Mutations in an antibody Fv designed against ribosomal protein uS5

The target is small ribosomal subunit protein uS5 from Chloroflexota.

Target sequence: MVNFDKRNNNEGRQRRGRGNRRRQQMDEDEGPSLIERVVKIRRVSKVVKGGRNLSFNAMVVVGDGNGNVGADLGSASTVPDAIRKATVNAKKTMKHVVLNQDTLTHESVERFSGARVLLRPAAPGTGVIAGGGVRAVMEAVGVKDVLSKTFGSHNTINIVKCTLKAMYAMRDPKTEFNRRRQLSTNNNDSEATV

Starting design: VH: EVQLVESGGGLVKPGGSLRLSCAASGYNITDYNIHWVRQAPGKGLEWIGYIIPSNGYTHYNEKFKTRFTISVDKAKNSAYLQMNSLRAEDTAVYYCTRLISLLGPPAYWGQGTLVTVSS VL: DIQMTQSPSSLSASVGDRVTITCRASEDLILRLAWYQQKPGKVPKLLIYDASSLHTGVPSRFSGTGSGTDYTLTISSLQPEDVATYFCQQGQGQSRTFGQGTKLEIK

Modelled complex:
């Protein structure tokens, strides 16, 4: 609905969109569209002196389907506003992950706040074998084939953060070769990667 | 004013192909995902898939992904639905839609274009 | 693959009646549910998004509630112009699955 009656052209007075961010939220809707998925919405009761004691937290995962992915939280007095804020925040966190076509380059295991996530490459056609939080990250980053397991924490927000940590720890074969150096067994194979 | 206009519908024989167009105006098509939805006569709404116009990423309902292809031409501010190996059950009104926001539901709908698949 | 089931399939009510239509999903939608109105011969029109947020220009007699897998559209006082088929639509993932529709008629 923000897109129906937009009068963005208040240009003589406010060039930085300062006048627009409260009413129109056009900055969140401008620019390239992305894959976006809400993975958790929580109702939060905040003890304050009267007035509004209800707010919402939303966790949003964003990605371009081509290796760029991020996630973050947003808080607001309404669900749509919390989601919008989380989306803006998540876009700022996006980082590139090197993939092997539709799957991961190698196995990755990480921990975050009690959550532990194992990710393994999978053959074409396997699909995304994952629970909700892991699945959201895989879809946003563009992984179509992956095996995963989660351990420990049941917290979806921690699982998403853990999954991102595992994805961001991934290395391409070229980077891995440069890091190891001096591996005599790799000399004949080093030029085949890339 | 945001407008979507579908065209390219018509009569086609089983096994045939047809390409539908969705002309967008009032905004830059690269700013929002475009979804295709169809409705068989007297039936409900069936989602086909979507495209991210800025980078060409597509995602399809499994039912259609081998026969239908969504594409975009940024210069023409238009999206397309290529339908191959058409069957009688593909007879429907086809809509292109744009979401209300990045995560929102379809809010801008074209008028639809009728595709009839008949001998 | 999220399945959406609407209830009832059809409904007759009098002007002024309170009308409720329900939608059940096979999975938790995390409030990512929309309601559409489609009048005969017309394109679908968005009424409610994110379970309870009223779209611009939609009369206040329409409201949405629910969470998890169960959602409800309510028309507080049915008007003659509300004759239509109503669809729920889930947006939890990349897909957009619609319910089968509920046809609303005036007695």
């Amino acid at each position: 609905m923000v897109n129906f009656d937009k009068r963005n052209n208040n240009e003589g007075r406010q060039r930085r969109g300062r006048g627009n961010r409260r009413r129109q939220q056009m900055d969140e809707d401008e620019g390239p569209s992305l894959i976006e998925r809400v993975v958790k919405i929580r109702r939060v009761s905040k003890v304050v002196k009267g007035g509004r004691n209800l707010s919402f937290n939303a966790m949003v995962v964003v990605g371009d389907g081509n290796g760029n992915v991020g996630a973050d939280l947003g808080s607001a007095s309404t669900v749509p506003d919390a989601i919008r804020k989380a989306t803006v925040n998540a876009k700022k966190t996006m980082k590139h992950v090197v993939l092997n076509q539709d799957t991961l380059t190698h196995e990755s295991v990480e921990r975050f706040s009690g959550a532990r996530v194992l990710l393994r490459p999978a053959a074409p056609g396997t699909g995304v074998i994952a629970g909700g939080g892991v699945r959201a990250v895989m879809e946003a980053v563009g992984v179509k084939d992956v095996l995963s397991k989660t351990f420990g924490s049941h917290n979806t927000i921690n699982i998403v953060k853990c999954t991102l940590k595992a994805m961001y720890a991934m290395r391409d074969p070229k980077t891995e070769f440069n890091r190891r150096r001096q591996l005599s067994t790799n000399n004949n194979d080093s030029e085949a990667t890339v | 004013e945001v407008q979507l206009v579908e065209s390219g519908g018509g009569l086609v024989k089983p096994g045939g192909s047809l390409r539908l167009s969705c002309a967008a105006s009032g905004y830059n098509i690269t700013d929002y995902n475009i979804h295709w939805v169809r409705q068989a006569p007297g039936k409900g709404l069936e989602w086909i898939g979507y495209i991210i116009p800025s980078n060409g990423y597509t995602h399809y309902n499994e039912k259609f992904k081998t026969r239908f292809t969504i594409s975009v031409d940024k210069a023409k501010n238009s999206a397309y639905l290529q339908m191959n190996s058409l069957r009688a059950e593909d007879t429907a009104v086809y809509y292109c839609t744009r979401l209300i926001s990045l995560l929102g539901p379809p809010a801008y709908w074209g008028q639809g274009t009728l595709v009839t698949v008949s001998s | 693959d999220i399945q959406m089931t609407q209830s009832p399939s059809s409904l007759s009510a009098s002007v002024g009646d309170r009308v409720t239509i329900t939608c059940r999903a096979s999975e938790d939608l995390i409030l990512r549910l929309a309601w559409y109105q489609q009048k005969p011969g017309k394109v679908p029109k968005l009424l409610i998004y994110d379970a309870s947020s009223l779209h611009t220009g939609v009369p206040s007699r329409f409201s949405g509630t629910g969470s998890g897998t169960d959602y409800t559209l309510t028309i507080s006082s049915l008007q003659p112009e509300d004759v239509a088929t109503y669809f729920c639509q889930q947006g939890q993932g990349q897909s957009r699955t619609f319910g089968q529709g509920t046809k609303l008629e005036i007695k």

All structures and binding effects described here are computed predictions, not experimental measurements.

The first design carries HC I52N (HC and LC denote the binder's heavy and light chains, each numbered sequentially). The original isoleucine, in CDR-H2, packs against target S33 and L34. The design ranks far lower than the start, and the mutation is dropped. No reliable pose emerges, so the new contacts are unknown, but a polar amide is probably a poor substitute for a hydrophobic side chain beside target L34.

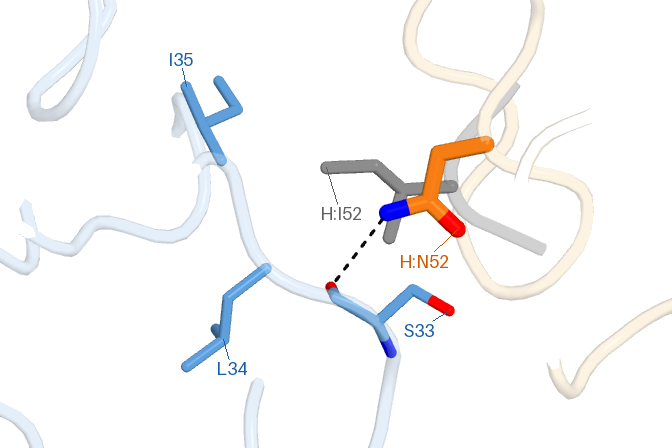
HC I52N beside target S33, L34 and I35, with the old side chain in gray, the new one in orange and target residues in blue. Throughout, dashed lines are the polar contacts of just the one model drawn; a bond that most other predictions lack is treated as absent in the text.

HC D31K reverses the charge of a CDR-H1 residue that only grazes target G31 and S33. This is a better predicted binder and becomes the best design so far. The lysine lightly touches the same residues and target E30. Elsewhere, HC T30 gains a backbone-to-backbone hydrogen bond with target S33, while LC D50 leaves target P80. Target D27 through E30 are all acidic, so relief of charge repulsion is a likely reason.

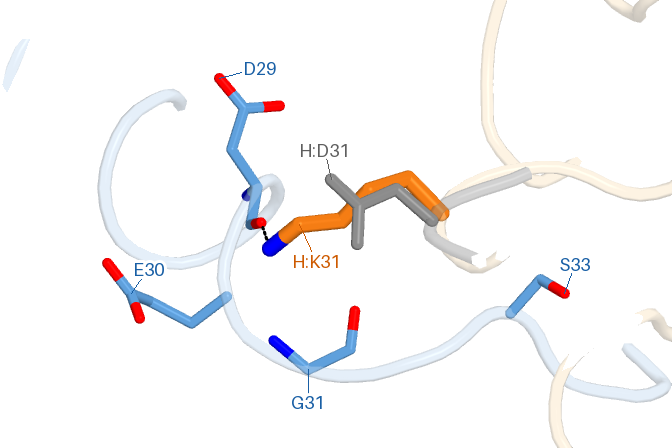
HC D31K with target D29, E30, G31 and S33.

HC K31H replaces that lysine, with its light contacts to target E30, G31 and S33. The ranking is essentially unchanged, and lysine stays. The pose shifts, and histidine brushes the same residues plus target D29. Because histidine is mostly neutral, removing the aspartate may matter more than supplying a positive charge.

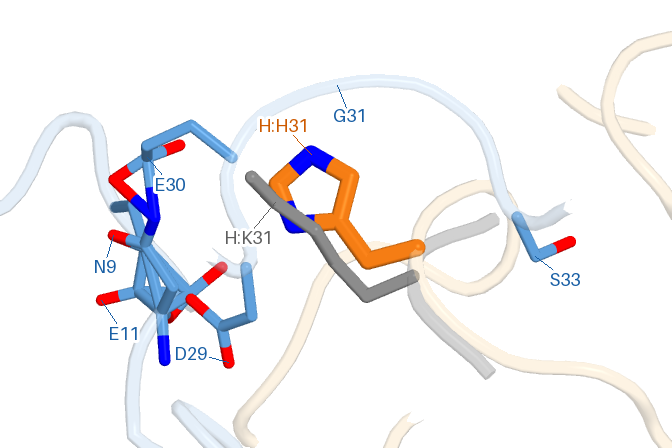
HC K31H with target residues including D29, E30, G31 and S33.

In CDR-H3, HC G104R replaces a glycine that has no persistent target contact. The design is expected to be a much stronger binder and is carried forward. The arginine makes no persistent contact either, but the pose changes. HC N33 and HC L102 gain hydrogen bonds from their backbones to target S33 and E36, respectively, and HC L102 packs against target V38, while HC L103 leaves target E36 and I83. The benefit may come from a reshaped loop or from longer-range attraction to the target's acidic stretch.

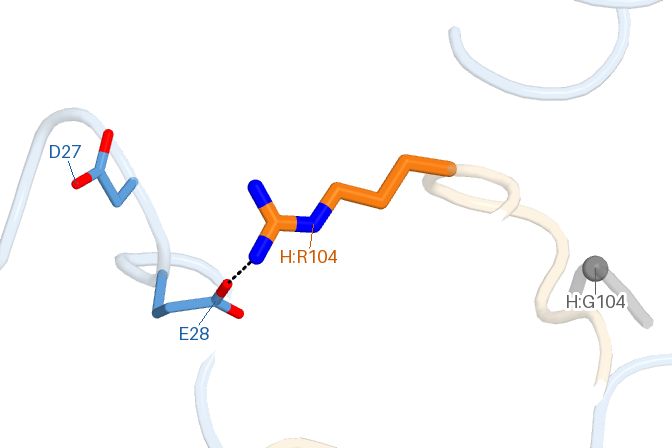
HC G104R with target D27 and E28, the old binder superimposed on the new pose.

HC I52Q substitutes glutamine for the isoleucine that now rests against target L34. It ranks far below the best design so far and is discarded. As with asparagine, the complex cannot be modelled with confidence. The two amides differ in length yet fare alike, which suggests that the position needs nonpolar packing.

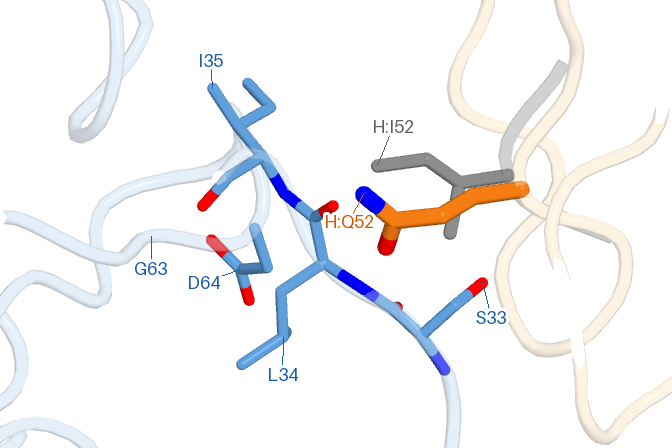
HC I52Q laid onto the earlier design's pose, with target S33, L34, I35, G63 and D64.

The next design combines HC K31D with LC I30L. The lysine now lies against target E28, and the CDR-L1 isoleucine covers target strand residues V39, K40 and I41. The pair gives a much poorer predicted binder, and neither mutation is kept. In a shifted pose, the aspartate's backbone hydrogen-bonds to target S33, the leucine retains only target V39, and HC L102 loses its bond to target E36 and its packing on V38. Restored repulsion and a poorer fit to the strand could both contribute, but their effects cannot be separated.

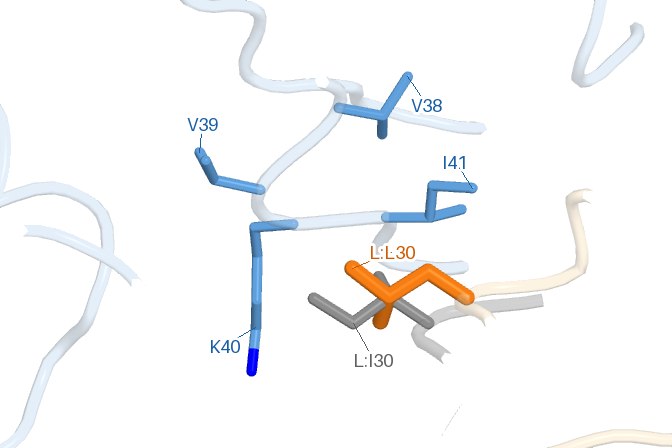
LC I30L with target V38, V39, K40 and I41.

HC S54D alters a CDR-H2 serine that sits against target P32. The design ranks far lower, so serine remains. Aspartate finds no stable contact, and the hydrogen bonds from HC T30 to target S33 and from HC L102 to target E36 disappear. A carboxylate is probably ill suited to packing on a proline just beyond an acidic stretch.

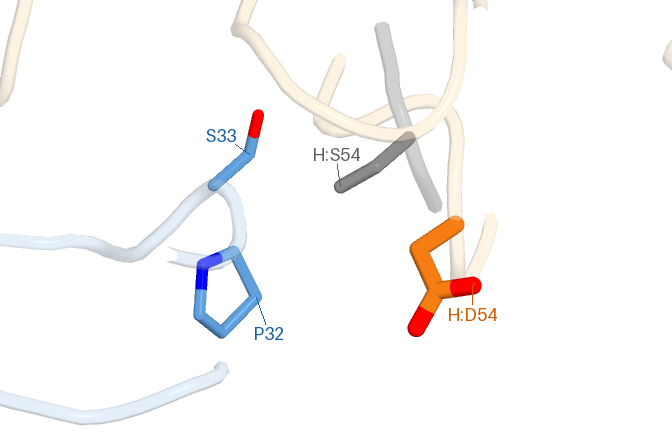
HC S54D with target P32 and S33.

HC N33L replaces a CDR-H1 asparagine that hydrogen-bonds to target S33 and the backbone of L34. A much weaker binder is expected, and the mutation is set aside. Leucine packs on target S33 without those bonds, the pose moves, and HC I52 loses target L34. Since the two side chains are similar in size, the amide's hydrogen bonding appears to be what anchors this target loop.

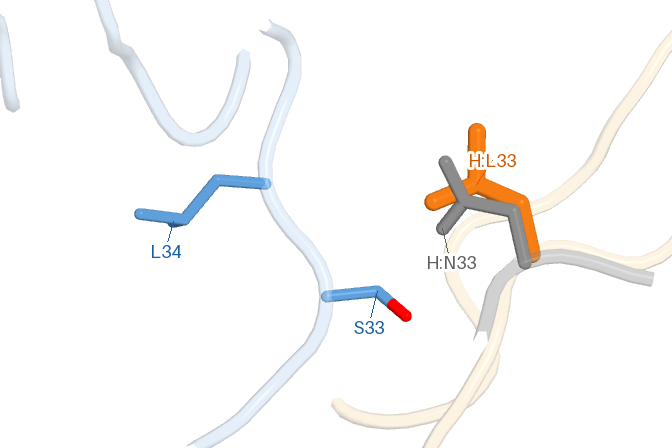
HC N33L with target S33 and L34.

At the adjacent position, HC Y32L removes a tyrosine that packs against target E28. This design ranks far lower and is not retained. Leucine only skims target S33. Although the shifted pose adds some packing elsewhere, HC T30 and HC N33 lose hydrogen bonds to the target's S33–L34 segment. The aromatic ring may help hold CDR-H1 in position against that loop.

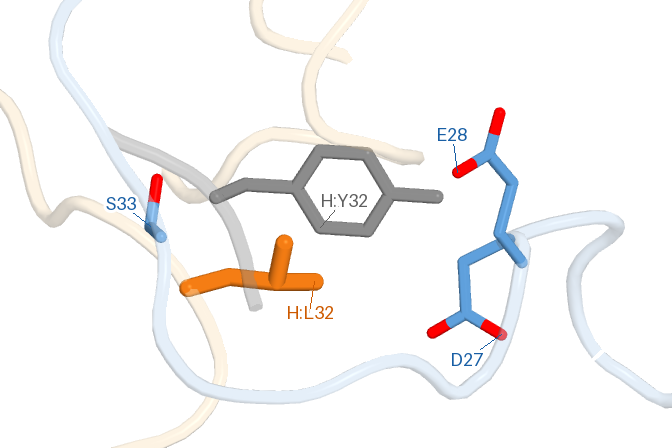
HC Y32L with target D27, E28 and S33.

HC N55A shortens a CDR-H2 asparagine that hydrogen-bonds to the backbone of target D64. The result is a far poorer predicted binder, and asparagine stays. Alanine makes only glancing contact with target D64 and N66, and the bonds from HC T30 to target S33 and from HC N33 to target L34 are lost. A methyl group cannot replace the amide's hydrogen bond, which likely steadies the neighboring contacts as well.

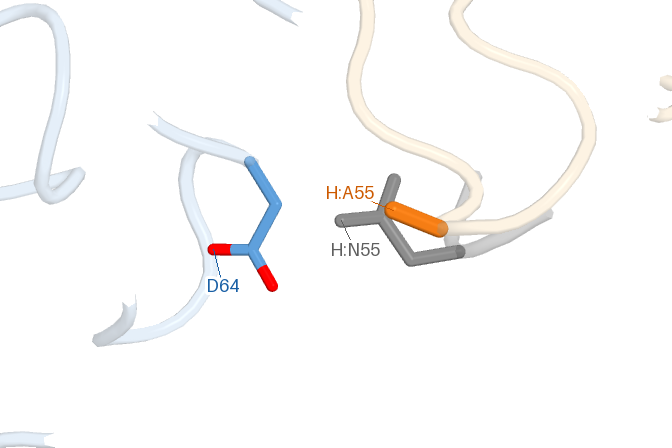
HC N55A with target D64, the old binder superimposed on the new pose.

HC S101L enlarges a CDR-H3 serine in marginal contact with target E36. The design ranks lower and is dropped. Leucine has no lasting target contact, and as the pose shifts, HC L102 loses its bond to target E36 and its packing on V38. The added bulk may disturb how the loop presents that neighbor.

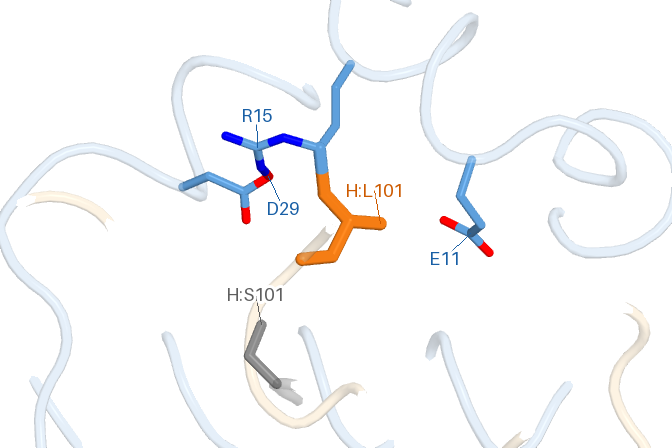
HC S101L with target E11, R15 and D29, the old binder superimposed on the new pose.

HC P106E and LC S53Y are introduced together. The CDR-H3 proline has no stable target contact, and the CDR-L2 serine just reaches target P80. The design is a better predicted binder, and both mutations are carried forward. Tyrosine packs across target T78, V79 and P80 and hydrogen-bonds to the V79 backbone, whereas glutamate finds no stable partner on the target. In the new pose, target D27 forms a hydrogen bond with HC Y32 and a salt bridge with HC R104. LC D50 regains target P80, and LC Q92 loses a bond to target R37. The ring's broad contact at the start of a helix is a plausible reason, but the glutamate could also reposition CDR-H3, and neither mutation is tested alone.

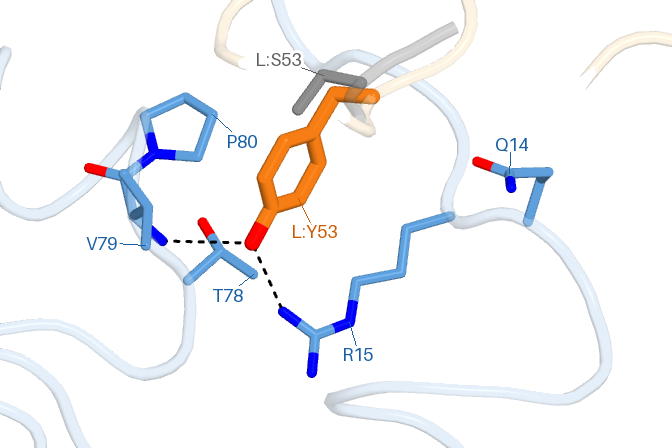
LC S53Y with target residues including T78, V79 and P80, the old binder superimposed on the new pose.

HC L102P replaces a leucine that hydrogen-bonds through its backbone to target E36 and packs against target E36, R37, V38, V60, I83 and T87. The design ranks about level with the best design so far, and leucine is kept. Proline, which lacks a backbone NH, retains only packing on target E36 and V38, and the bonds to target D27 also disappear. The contacts do not explain why these losses are tolerated.

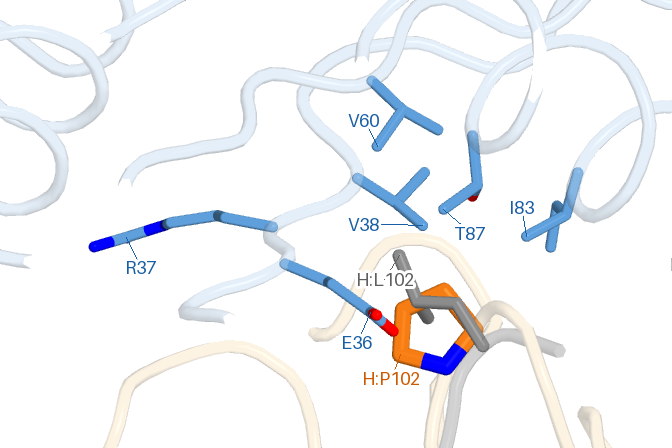
HC L102P with target E36, R37, V38, V60, I83 and T87.

HC T30M changes a CDR-H1 threonine whose backbone hydrogen-bonds to that of target S33. Predicted binding is about the same, and threonine stays. Methionine loses that bond and merely brushes target P32, while HC R104 gains a hydrogen bond to the backbone of target R23. The loss and gain may offset each other.

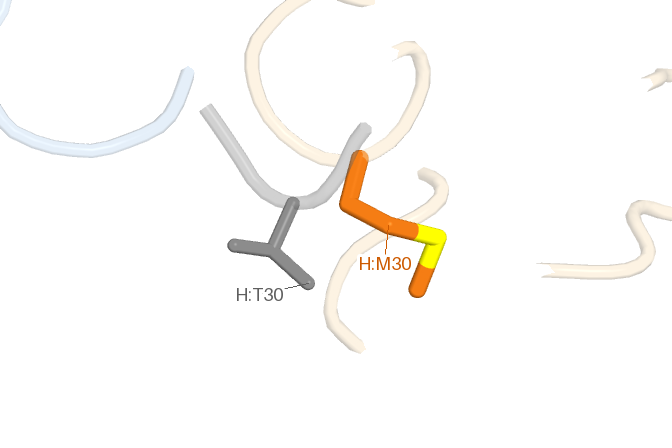
HC T30M, with no target residue near enough to be drawn.

The best design overall carries HC D31K, HC G104R, HC P106E and LC S53Y. It ranks far higher than the start, and its interface is predicted with confidence.

Final design: VH: EVQLVESGGGLVKPGGSLRLSCAASGYNITKYNIHWVRQAPGKGLEWIGYIIPSNGYTHYNEKFKTRFTISVDKAKNSAYLQMNSLRAEDTAVYYCTRLISLLRPEAYWGQGTLVTVSS VL: DIQMTQSPSSLSASVGDRVTITCRASEDLILRLAWYQQKPGKVPKLLIYDASYLHTGVPSRFSGTGSGTDYTLTISSLQPEDVATYFCQQGQGQSRTFGQGTKLEIK

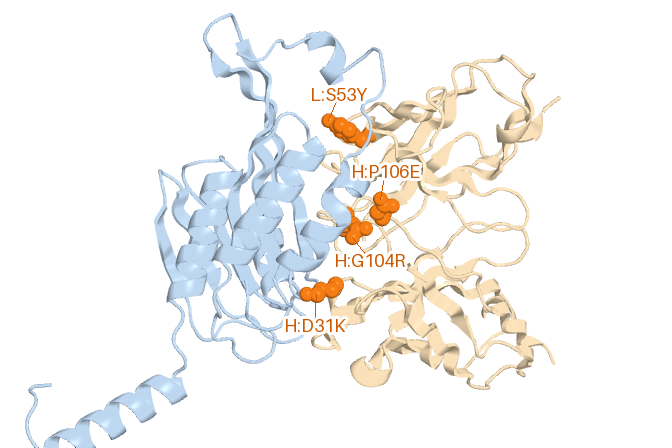
The whole final complex, with the target in pale blue, the binder in pale orange and side chains that differ from the start as orange spheres.

Against this target, the predictions favor a heavy chain that closely fits the target's P32–L34 loop and its surroundings. That means hydrogen-bonding amides at HC N33 and HC N55, a hydrophobic side chain at HC I52, tyrosine at HC 32, and small, uncharged residues at HC S54 and HC S101. Near the acidic target D27–E30 stretch, they favor lysine or histidine at HC 31 and arginine at HC 104. The preferences for LC I30 on the target V38–I41 strand, LC Y53 on target T78–P80 and HC E106 are less certain, because each comes from paired mutations. HC L102 packs extensively yet tolerates proline, and HC T30 tolerates methionine. The predictions disfavor aspartate at HC 31 or 54, polar amides at HC 52, leucine at HC 32 or 101, and loss of the amide at HC 33 or 55.